Client: Which surface of the target, a helix-turn-helix domain-containing protein, does the binder cover?

Consultant: A helical face bearing tyrosines and lysines, plus neighboring strands and a loop rich in basic residues. Every structure and effect we discuss is computed, not measured.

Client: The target sequence is: MPKTLPRSTNAPATAAAAQRGPLATPAEVAAYLGVPVKTLYQWKYRGIGPSVHKVGRHLRYRWPEVDAWLDAQTSYDLTA

The starting minibinder is: NNEEELEEEEEMELGLLILEYILNILMKILKKADKKARKMGKKGAKKIRKMAIREGRKFVEEQAKKYGKKAPKAIEDAEDFLDFVEEEVDQ

Backbone model:
């Protein structure tokens, strides 16, 4: 097996995501965060913002990484 | 070395301004094309949007001549943005 069985059994998120698009486009992430697409590119230039991956010449995001980044942007400690 | 760190910070800030400028112009080109495309059928709309992408690439090429040595990452990121837009149009 070129891939391990545990990754294959979780593969809908990994392999299928890369081919069918649980990976998010810049347009989808911008809409989700409520910012212009150009803002994502400015953040990428600065090395801030959600983790982004270049697949060929195309930018792609993983939704869990976008949410993890968003969680880190907490401006207020509402639990205190 | 503080002098090298300061020069890198100034180059980063210049590159960000150049990228923002370029992206703003590209967005205007694309928005104008999108307004025109909404008045057309599907094939005509796609053609107008692709013409706008070509206009945008020519604009970025002109900016690369001016800023390519000072801010190469800004030029690369602007080209990546146009690749994104073209992918959206080709769907």
């Amino acid at each position: 097996m070129p891939k391990t069985l545990p990754r294959s059994t979780n593969a809908p998120a990994t392999a299928a995501a890369a081919q069918r698009g649980p990976l998010a486009t810049p347009a989808e992430v911008a809409a989700y965060l409520g910012v212009p697409v150009k803002t994502l590119y400015q953040w990428k230039y600065r090395g801030i913002g959600p983790s982004v991956h270049k697949v060929g010449r195309h930018l792609r995001y993983r939704w869990p990484e976008v949410d993890a980044w968003l969680d880190a942007q907490t401006s207020y400690d509402l639990t205190a | 070395n503080n002098e090298e760190e300061l020069e890198e910070e100034e180059e980063m800030e210049l590159g960000l301004l150049i990228l923002e400028y370029i992206l703003n112009i590209l967005m205007k080109i694309l928005k104008k094309a999108d307004k025109k495309a909404r008045k057309m059928g599907k094939k005509g709309a796609k053609k107008i949007r692709k013409m706008a992408i070509r206009e945008g690439r020519k604009f970025v090429e002109e900016q690369a001549k001016k800023y390519g040595k000072k801010a190469p990452k800004a030029i690369e990121d602007a080209e990546d943005f146009l690749d994104f837009v073209e992918e959206e149009v080709d769907q």

The first trial is p.Asp77Trp. Binder Asp77, in helix 3, forms a salt bridge with target Lys44. Which is predicted to bind more tightly, variant or original?

Consultant: The original. The variant has no reliable placement on the target; tryptophan may be too bulky here.

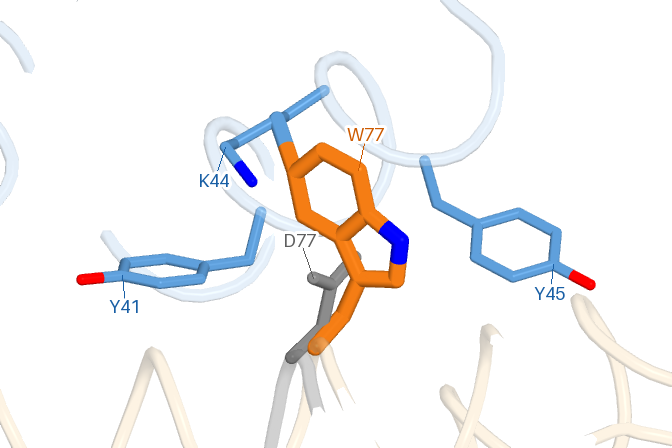
Binder swap p.Asp77Trp near target Tyr41, Lys44 and Tyr45, with the old side chain gray, the new one orange and target residues blue. The close-ups each come from a single predicted structure, whose polar contacts are dashed; only those that persist from model to model count as bonds in the text.

Client: Does p.Gly15Leu improve predicted binding? That glycine, in helix 1, grazes target Tyr45.

Consultant: No, it worsens it. The binding arrangement becomes uncertain, perhaps because a side chain crowds a close approach.

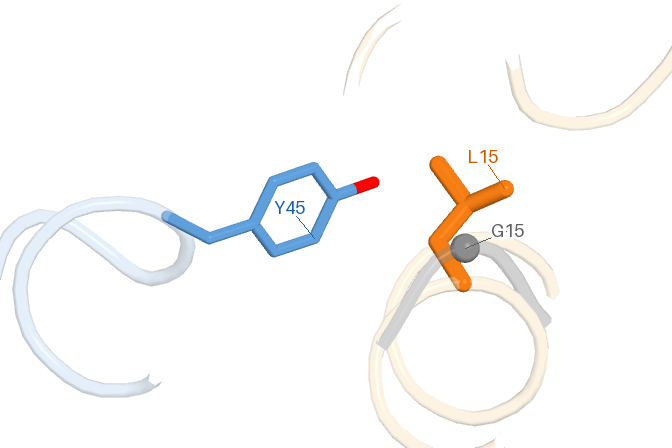
Swap p.Gly15Leu beside target Tyr45.

Client: Binder Phe84, in helix 3, rests on target Pro26, Ala27 and Val37. Predicted gain, loss or no change from p.Phe84Glu?

Consultant: Loss. No dependable complex emerges, and a carboxylate probably suits that nonpolar patch poorly.

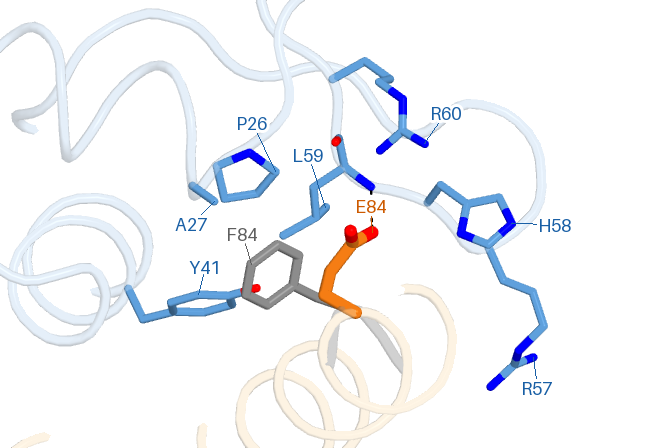
Swap p.Phe84Glu with target Pro26, Ala27, Tyr41 and Arg57 through Arg60.

Client: Say whether p.Gly15Ile + p.Asp77Ile + p.Asp80Glu raises predicted binding. Gly15 skims target Tyr45, while the aspartates pair with target Lys44 and Lys54, respectively.

Consultant: It doesn't; modelled binding is about flat, so we keep the original. Ile15 meets Tyr45, Ile77 lies against Tyr41, Lys44 and Tyr45, and Glu80 bridges both lysines. Helpful and harmful swaps may be cancelling.

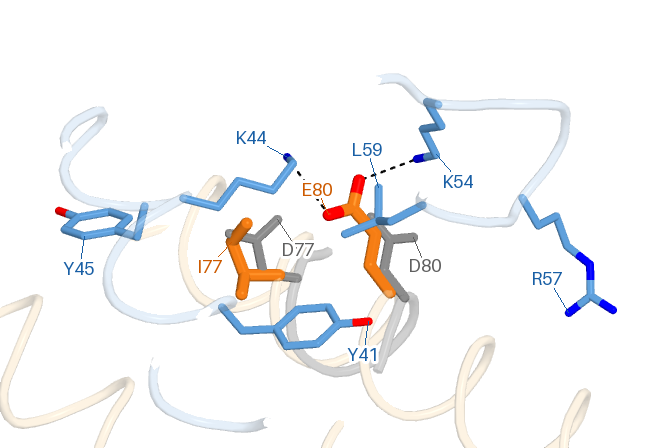
Swaps p.Asp77Ile + p.Asp80Glu among target Tyr41, Lys44, Tyr45 and Lys54.

Client: Take p.Leu16Ile + p.Glu20Tyr + p.Asp80Glu. Leu16 contacts target Tyr45 and Arg46, Glu20 brushes Gln42, and Asp80 pairs with Lys54. Is variant or original modelled as tighter?

Consultant: The original. The variant cannot be placed with confidence, and no single swap can be blamed.

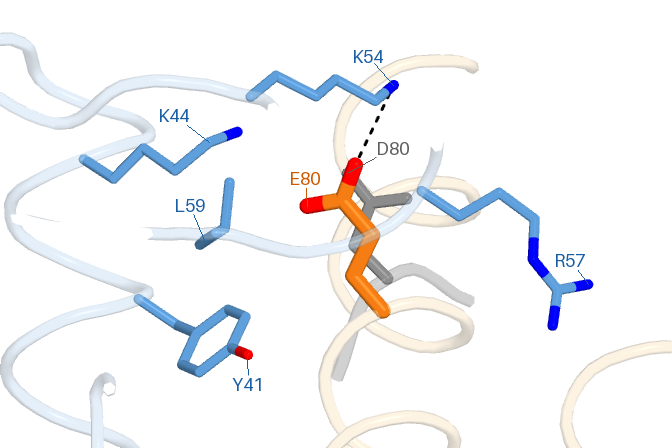
Swap p.Asp80Glu near target Lys44 and Lys54.

Client: Is p.Asp77Ile alone, replacing the aspartate paired with target Lys44, expected to make the binder stick better?

Consultant: Yes, by a large margin, and it becomes the current lead. Ile77 nestles against target Tyr41, Lys44 and Tyr45. Binder Met12 and Leu16 gain backbone hydrogen bonds to Tyr45, and Asp80 reaches Tyr41. Covering two rings and lysine's hydrocarbon stem seems worth more than the salt bridge. The accompanying swaps at 15 and 80 apparently masked this earlier.

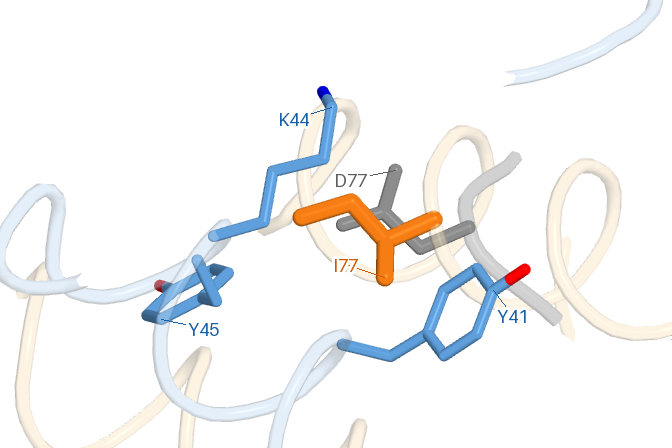
Swap p.Asp77Ile with target Tyr41, Lys44 and Tyr45.

Client: On that lead, is p.Gly15Val a predicted gain, loss or no change? The glycine only just reaches target Tyr45.

Consultant: A large loss, with no trustworthy docking. Isoleucine did fit in one combination, but no larger residue has shown a benefit, suggesting limited room.

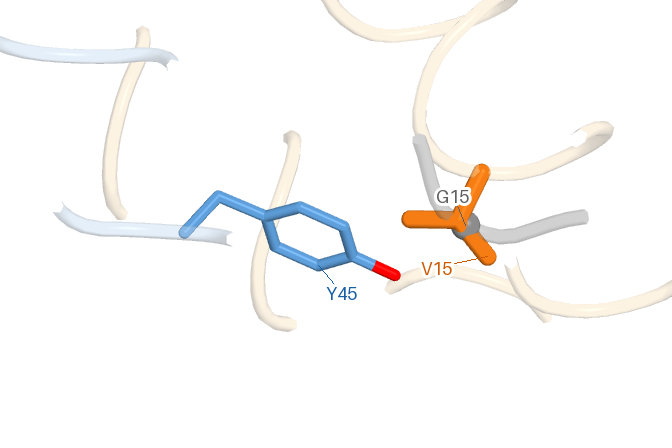
Swap p.Gly15Val beside target Tyr45.

Client: Say whether p.Leu23Asn + p.Glu76Arg + p.Glu86Tyr raises modelled affinity. Leu23 grazes target Lys38 and Gln42, Glu76 grazes Lys54, and Glu86 has no steady partner.

Consultant: It doesn't; predicted affinity drops sharply and the placement is uncertain. Shedding two acids and adding arginine near a basic surface may contribute, but the swaps aren't separated.

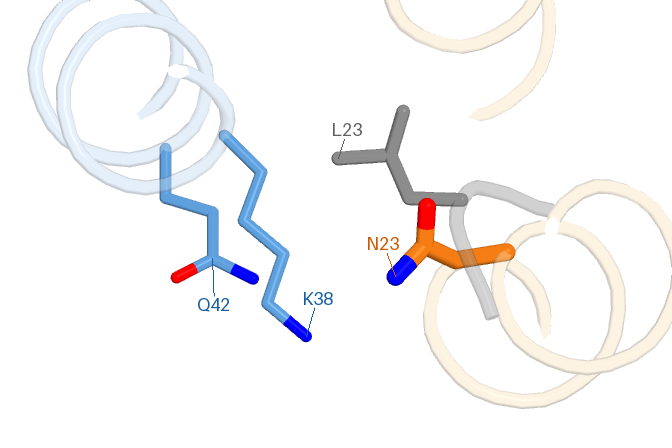
Swap p.Leu23Asn near target Lys38 and Gln42.

Client: Binder Glu20 lightly touches target Gln42. Which should bind more tightly, p.Glu20Lys or the current lead?

Consultant: The variant, by prediction, and it takes over as lead. Lys20 and binder Leu19 both settle against Gln42. That glutamine is uncharged, so closer packing is a plausible explanation.

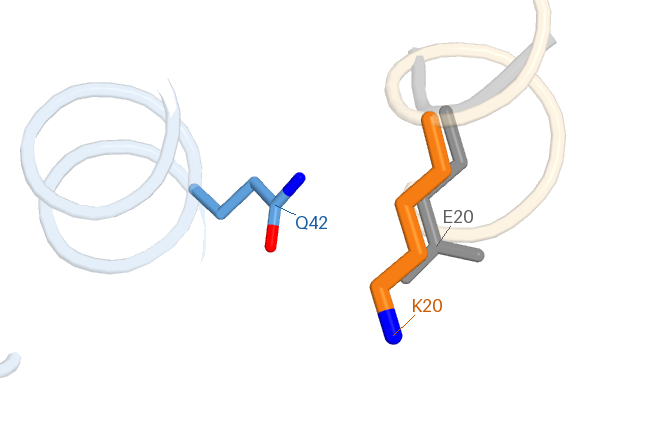
Swap p.Glu20Lys beside target Gln42.

Client: Ile77 sits against target Tyr41, Lys44 and Tyr45. Does p.Ile77Phe improve computed binding?

Consultant: No, it makes it far worse, leaving no convincing complex. Together with the tryptophan result, this suggests a site that fits a compact branched group better than a ring.

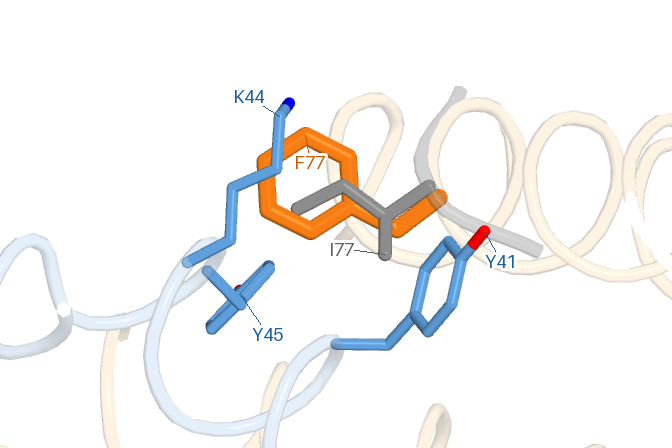
Swap p.Ile77Phe among target Tyr41, Lys44 and Tyr45.

Client: Binder Phe81 leans on target Tyr41. Predicted gain, loss or no change from p.Phe81Asp?

Consultant: A large loss. Asp81 still touches Tyr41 and hydrogen-bonds to it, but binder Met12 loses its bond to Tyr45, Asp80 leaves Tyr41 and Phe84 leaves Val37. Despite fresh contacts elsewhere, a partly buried charge seems a poor substitute for the ring.

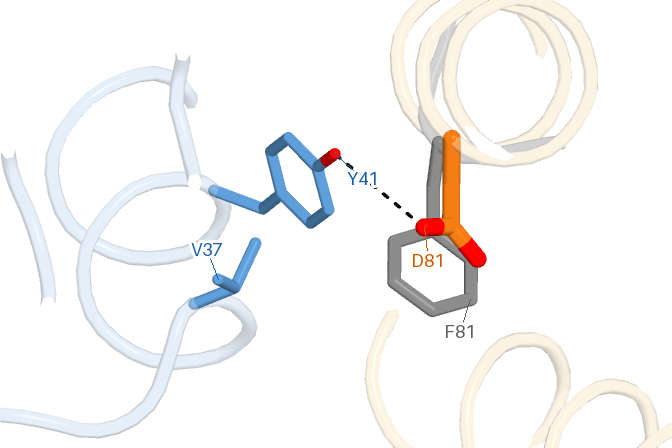
Swap p.Phe81Asp with target Val37 and Tyr41.

Client: Say whether p.Phe84Tyr, at the ring covering target Pro26, Ala27 and Val37, raises predicted binding.

Consultant: It doesn't; binding looks flat, and Phe84 stays. Tyrosine covers the same residues, its hydroxyl apparently adding little.

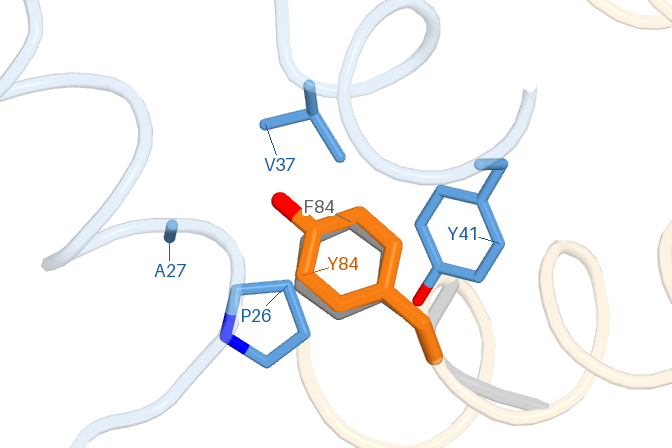
Swap p.Phe84Tyr against target Pro26, Ala27, Val37 and Tyr41.

Client: Consider p.Asp80Trp + p.Phe81Arg + p.Glu87Asn. Asp80 and Phe81 touch target Tyr41, Asp80 pairs with Lys54, and Glu87 engages His58 and Arg60. Is variant or lead modelled as tighter?

Consultant: The lead, by far. The variant finds no credible position. Removing two salt bridges and an aromatic contact together could explain that, though their shares are unknown.

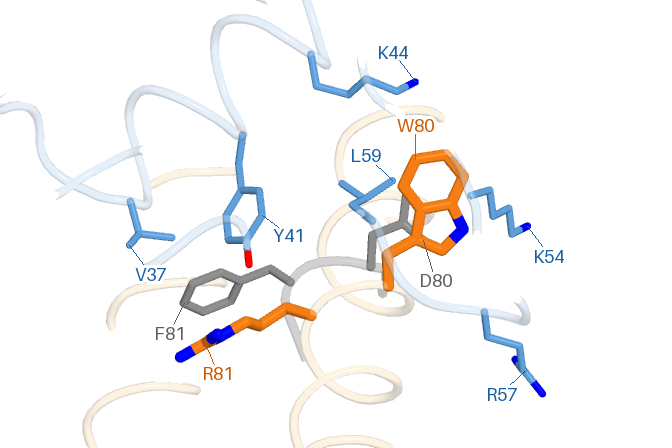
Swaps p.Asp80Trp + p.Phe81Arg near target Tyr41, Lys44 and Lys54.

Client: Leu23 makes glancing contact with target Lys38, Tyr41 and Gln42. Is p.Leu23Phe expected to stick better?

Consultant: No, predicted binding stays roughly where it is, so leucine remains. Phe23 presses on all three, and binder Met27 reaches Lys38, but the extra contact brings no evident benefit.

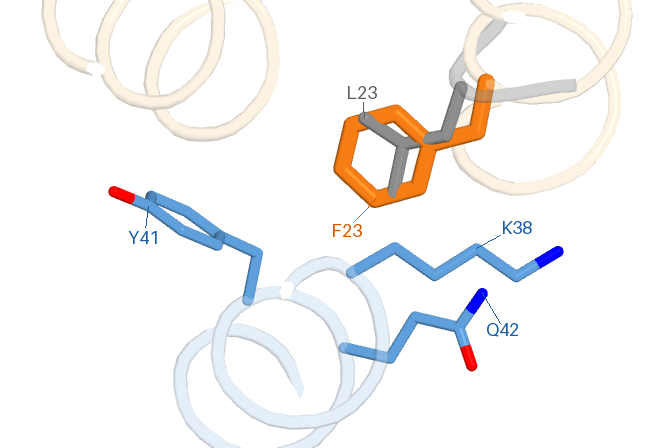
Swap p.Leu23Phe with target Lys38, Tyr41 and Gln42.

Client: Predicted gain, loss or no change from p.Lys20Thr + p.Glu62Lys + p.Phe84Gln? Lys20 lies on target Gln42, Glu62 in helix 2 has no steady partner, and Phe84 covers Pro26, Ala27 and Val37.

Consultant: Gain, and all three swaps enter the current lead. Thr20 hydrogen-bonds to Gln42, while Lys62 still lacks a partner. Gln84 shifts to target His58 and Leu59, hydrogen-bonding to the backbone of Arg57 and Leu59. Binder Leu23 and Met27 settle on Lys38, though some contacts elsewhere lapse. The new hydrogen bonds may help, but no swap can take sole credit.

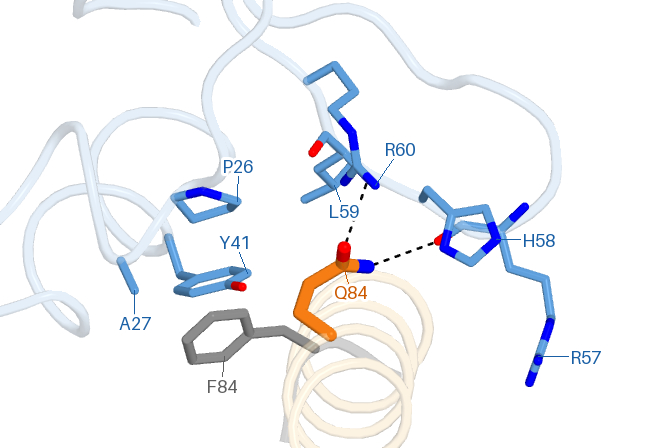
Swap p.Phe84Gln with target Pro26, Ala27, Tyr41 and Arg57 through Arg60.

Client: Binder Glu87 hydrogen-bonds to target His58 and forms a salt bridge with Arg60. Say whether p.Glu87Val raises computed affinity.

Consultant: It doesn't; the prediction is lower. Valine still touches His58 but makes neither polar interaction, which probably accounts for the drop.

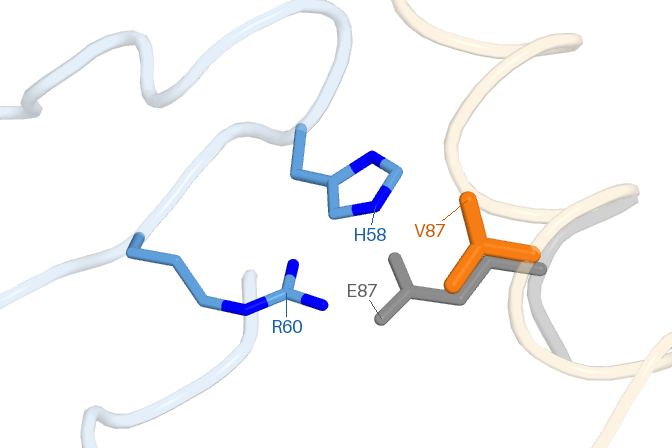
Swap p.Glu87Val near target His58 and Arg60.

Client: Compare p.Lys73His + p.Asp83Leu + p.Gln84Phe with the lead. Lys73 touches target Tyr45 and bonds to its backbone, Asp83 pairs with target Arg57, and Gln84 bonds to the backbone of Arg57 and Leu59. Which is predicted tighter?

Consultant: The lead. His73 preserves the Tyr45 contacts, and Phe84 returns to the nonpolar patch, giving up the backbone bonds. Leu83 touches target Arg57, but that arginine loses its salt bridges to binder positions 83 and 86. These polar losses may outweigh the added packing.

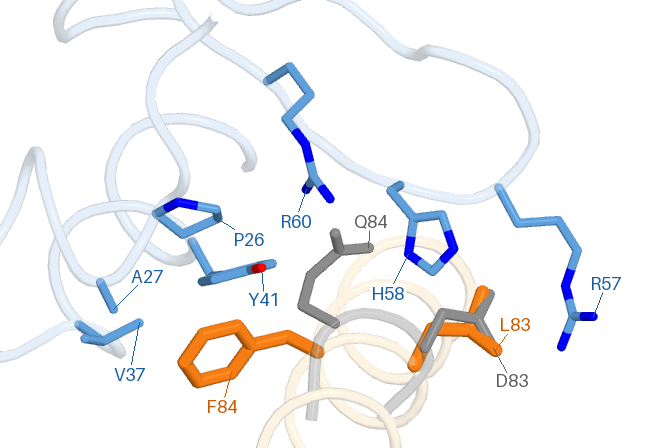
Swaps p.Asp83Leu + p.Gln84Phe near target Pro26, Ala27, Val37 and Arg57.

Client: Does p.Lys73Arg + p.Phe81Gln + p.Gln84Glu improve modelled binding? The old residues contact target Tyr45, Tyr41 and the stretch from Arg57 to Leu59, respectively.

Consultant: No, it becomes far worse. Arg73 adds a bond to Lys44's backbone, Gln81 still touches Tyr41, and Glu84 pairs with Arg60 but loses the bond to Arg57's backbone. Those contacts don't explain so large a drop. Losing Phe81 is a suspect, given the aspartate result, but isn't isolated here.

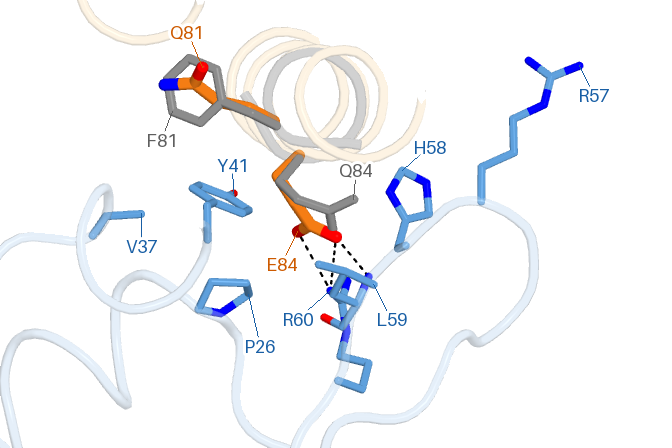
Swaps p.Phe81Gln + p.Gln84Glu near target Tyr41 and Arg57 through Arg60.

Client: Leu23 now rests on target Lys38. Predicted gain, loss or no change from p.Leu23Trp?

Consultant: Loss. Trp23 spreads over Val37, Lys38 and Tyr41, but binder Thr20 and Asn24 lose their hydrogen bonds to Gln42 and Lys38, and Leu16 leaves Arg46. Phenylalanine is tolerated in the earlier lead, so the larger ring may be displacing helix 1.

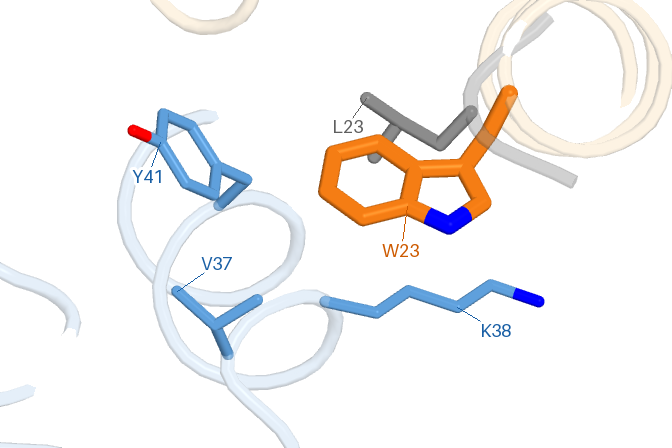
Swap p.Leu23Trp against target Val37, Lys38 and Tyr41.

Client: Which design comes out best overall?

Consultant: The one carrying p.Glu20Thr + p.Glu62Lys + p.Asp77Ile + p.Phe84Gln. It is predicted to bind far better than the start, with a confidently modelled interface, although binder Arg57 sits close to the like-charged target Arg57.

Its sequence is: NNEEELEEEEEMELGLLILTYILNILMKILKKADKKARKMGKKGAKKIRKMAIREGRKFVEKQAKKYGKKAPKAIEIAEDFLDQVEEEVDQ

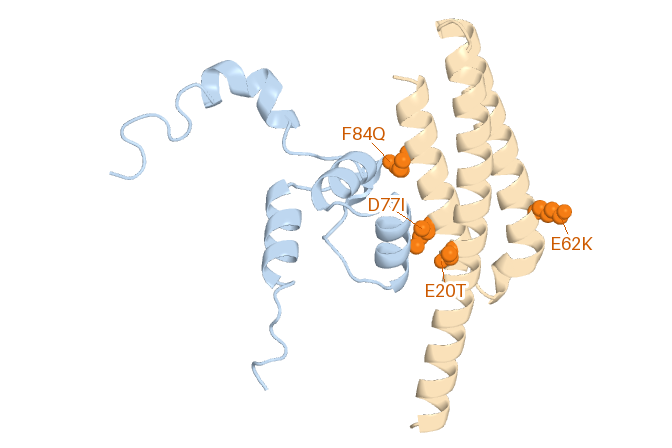
The final complex, with the target pale blue, the binder pale orange and side chains that differ from the start as orange spheres.

Client: So what does this target want from a binder?

Consultant: The predictions favor nonpolar cover for target Tyr41 and Tyr45: compact isoleucine at binder position 77, phenylalanine at 81, and Met12, Leu16 and Leu19 along helix 1, with Lys73 bonding to Tyr45's backbone and glycine kept at 15.

Around that core they favor acids at binder positions 80, 83, 86 and 87, facing target Lys44, Lys54, Arg57 and Arg60, with the evidence clearest for Glu87. Position 20 does well with lysine packing against target Gln42. Threonine there and a backbone-bonding glutamine at 84 appear in the best design, but are supported only in combination; 84 also accepts phenylalanine or tyrosine.

They disfavor rings at 77, leucine or valine at 15, tryptophan at 23, aspartate at 81, glutamate at 84, and giving up the peripheral salt bridges for nonpolar contact.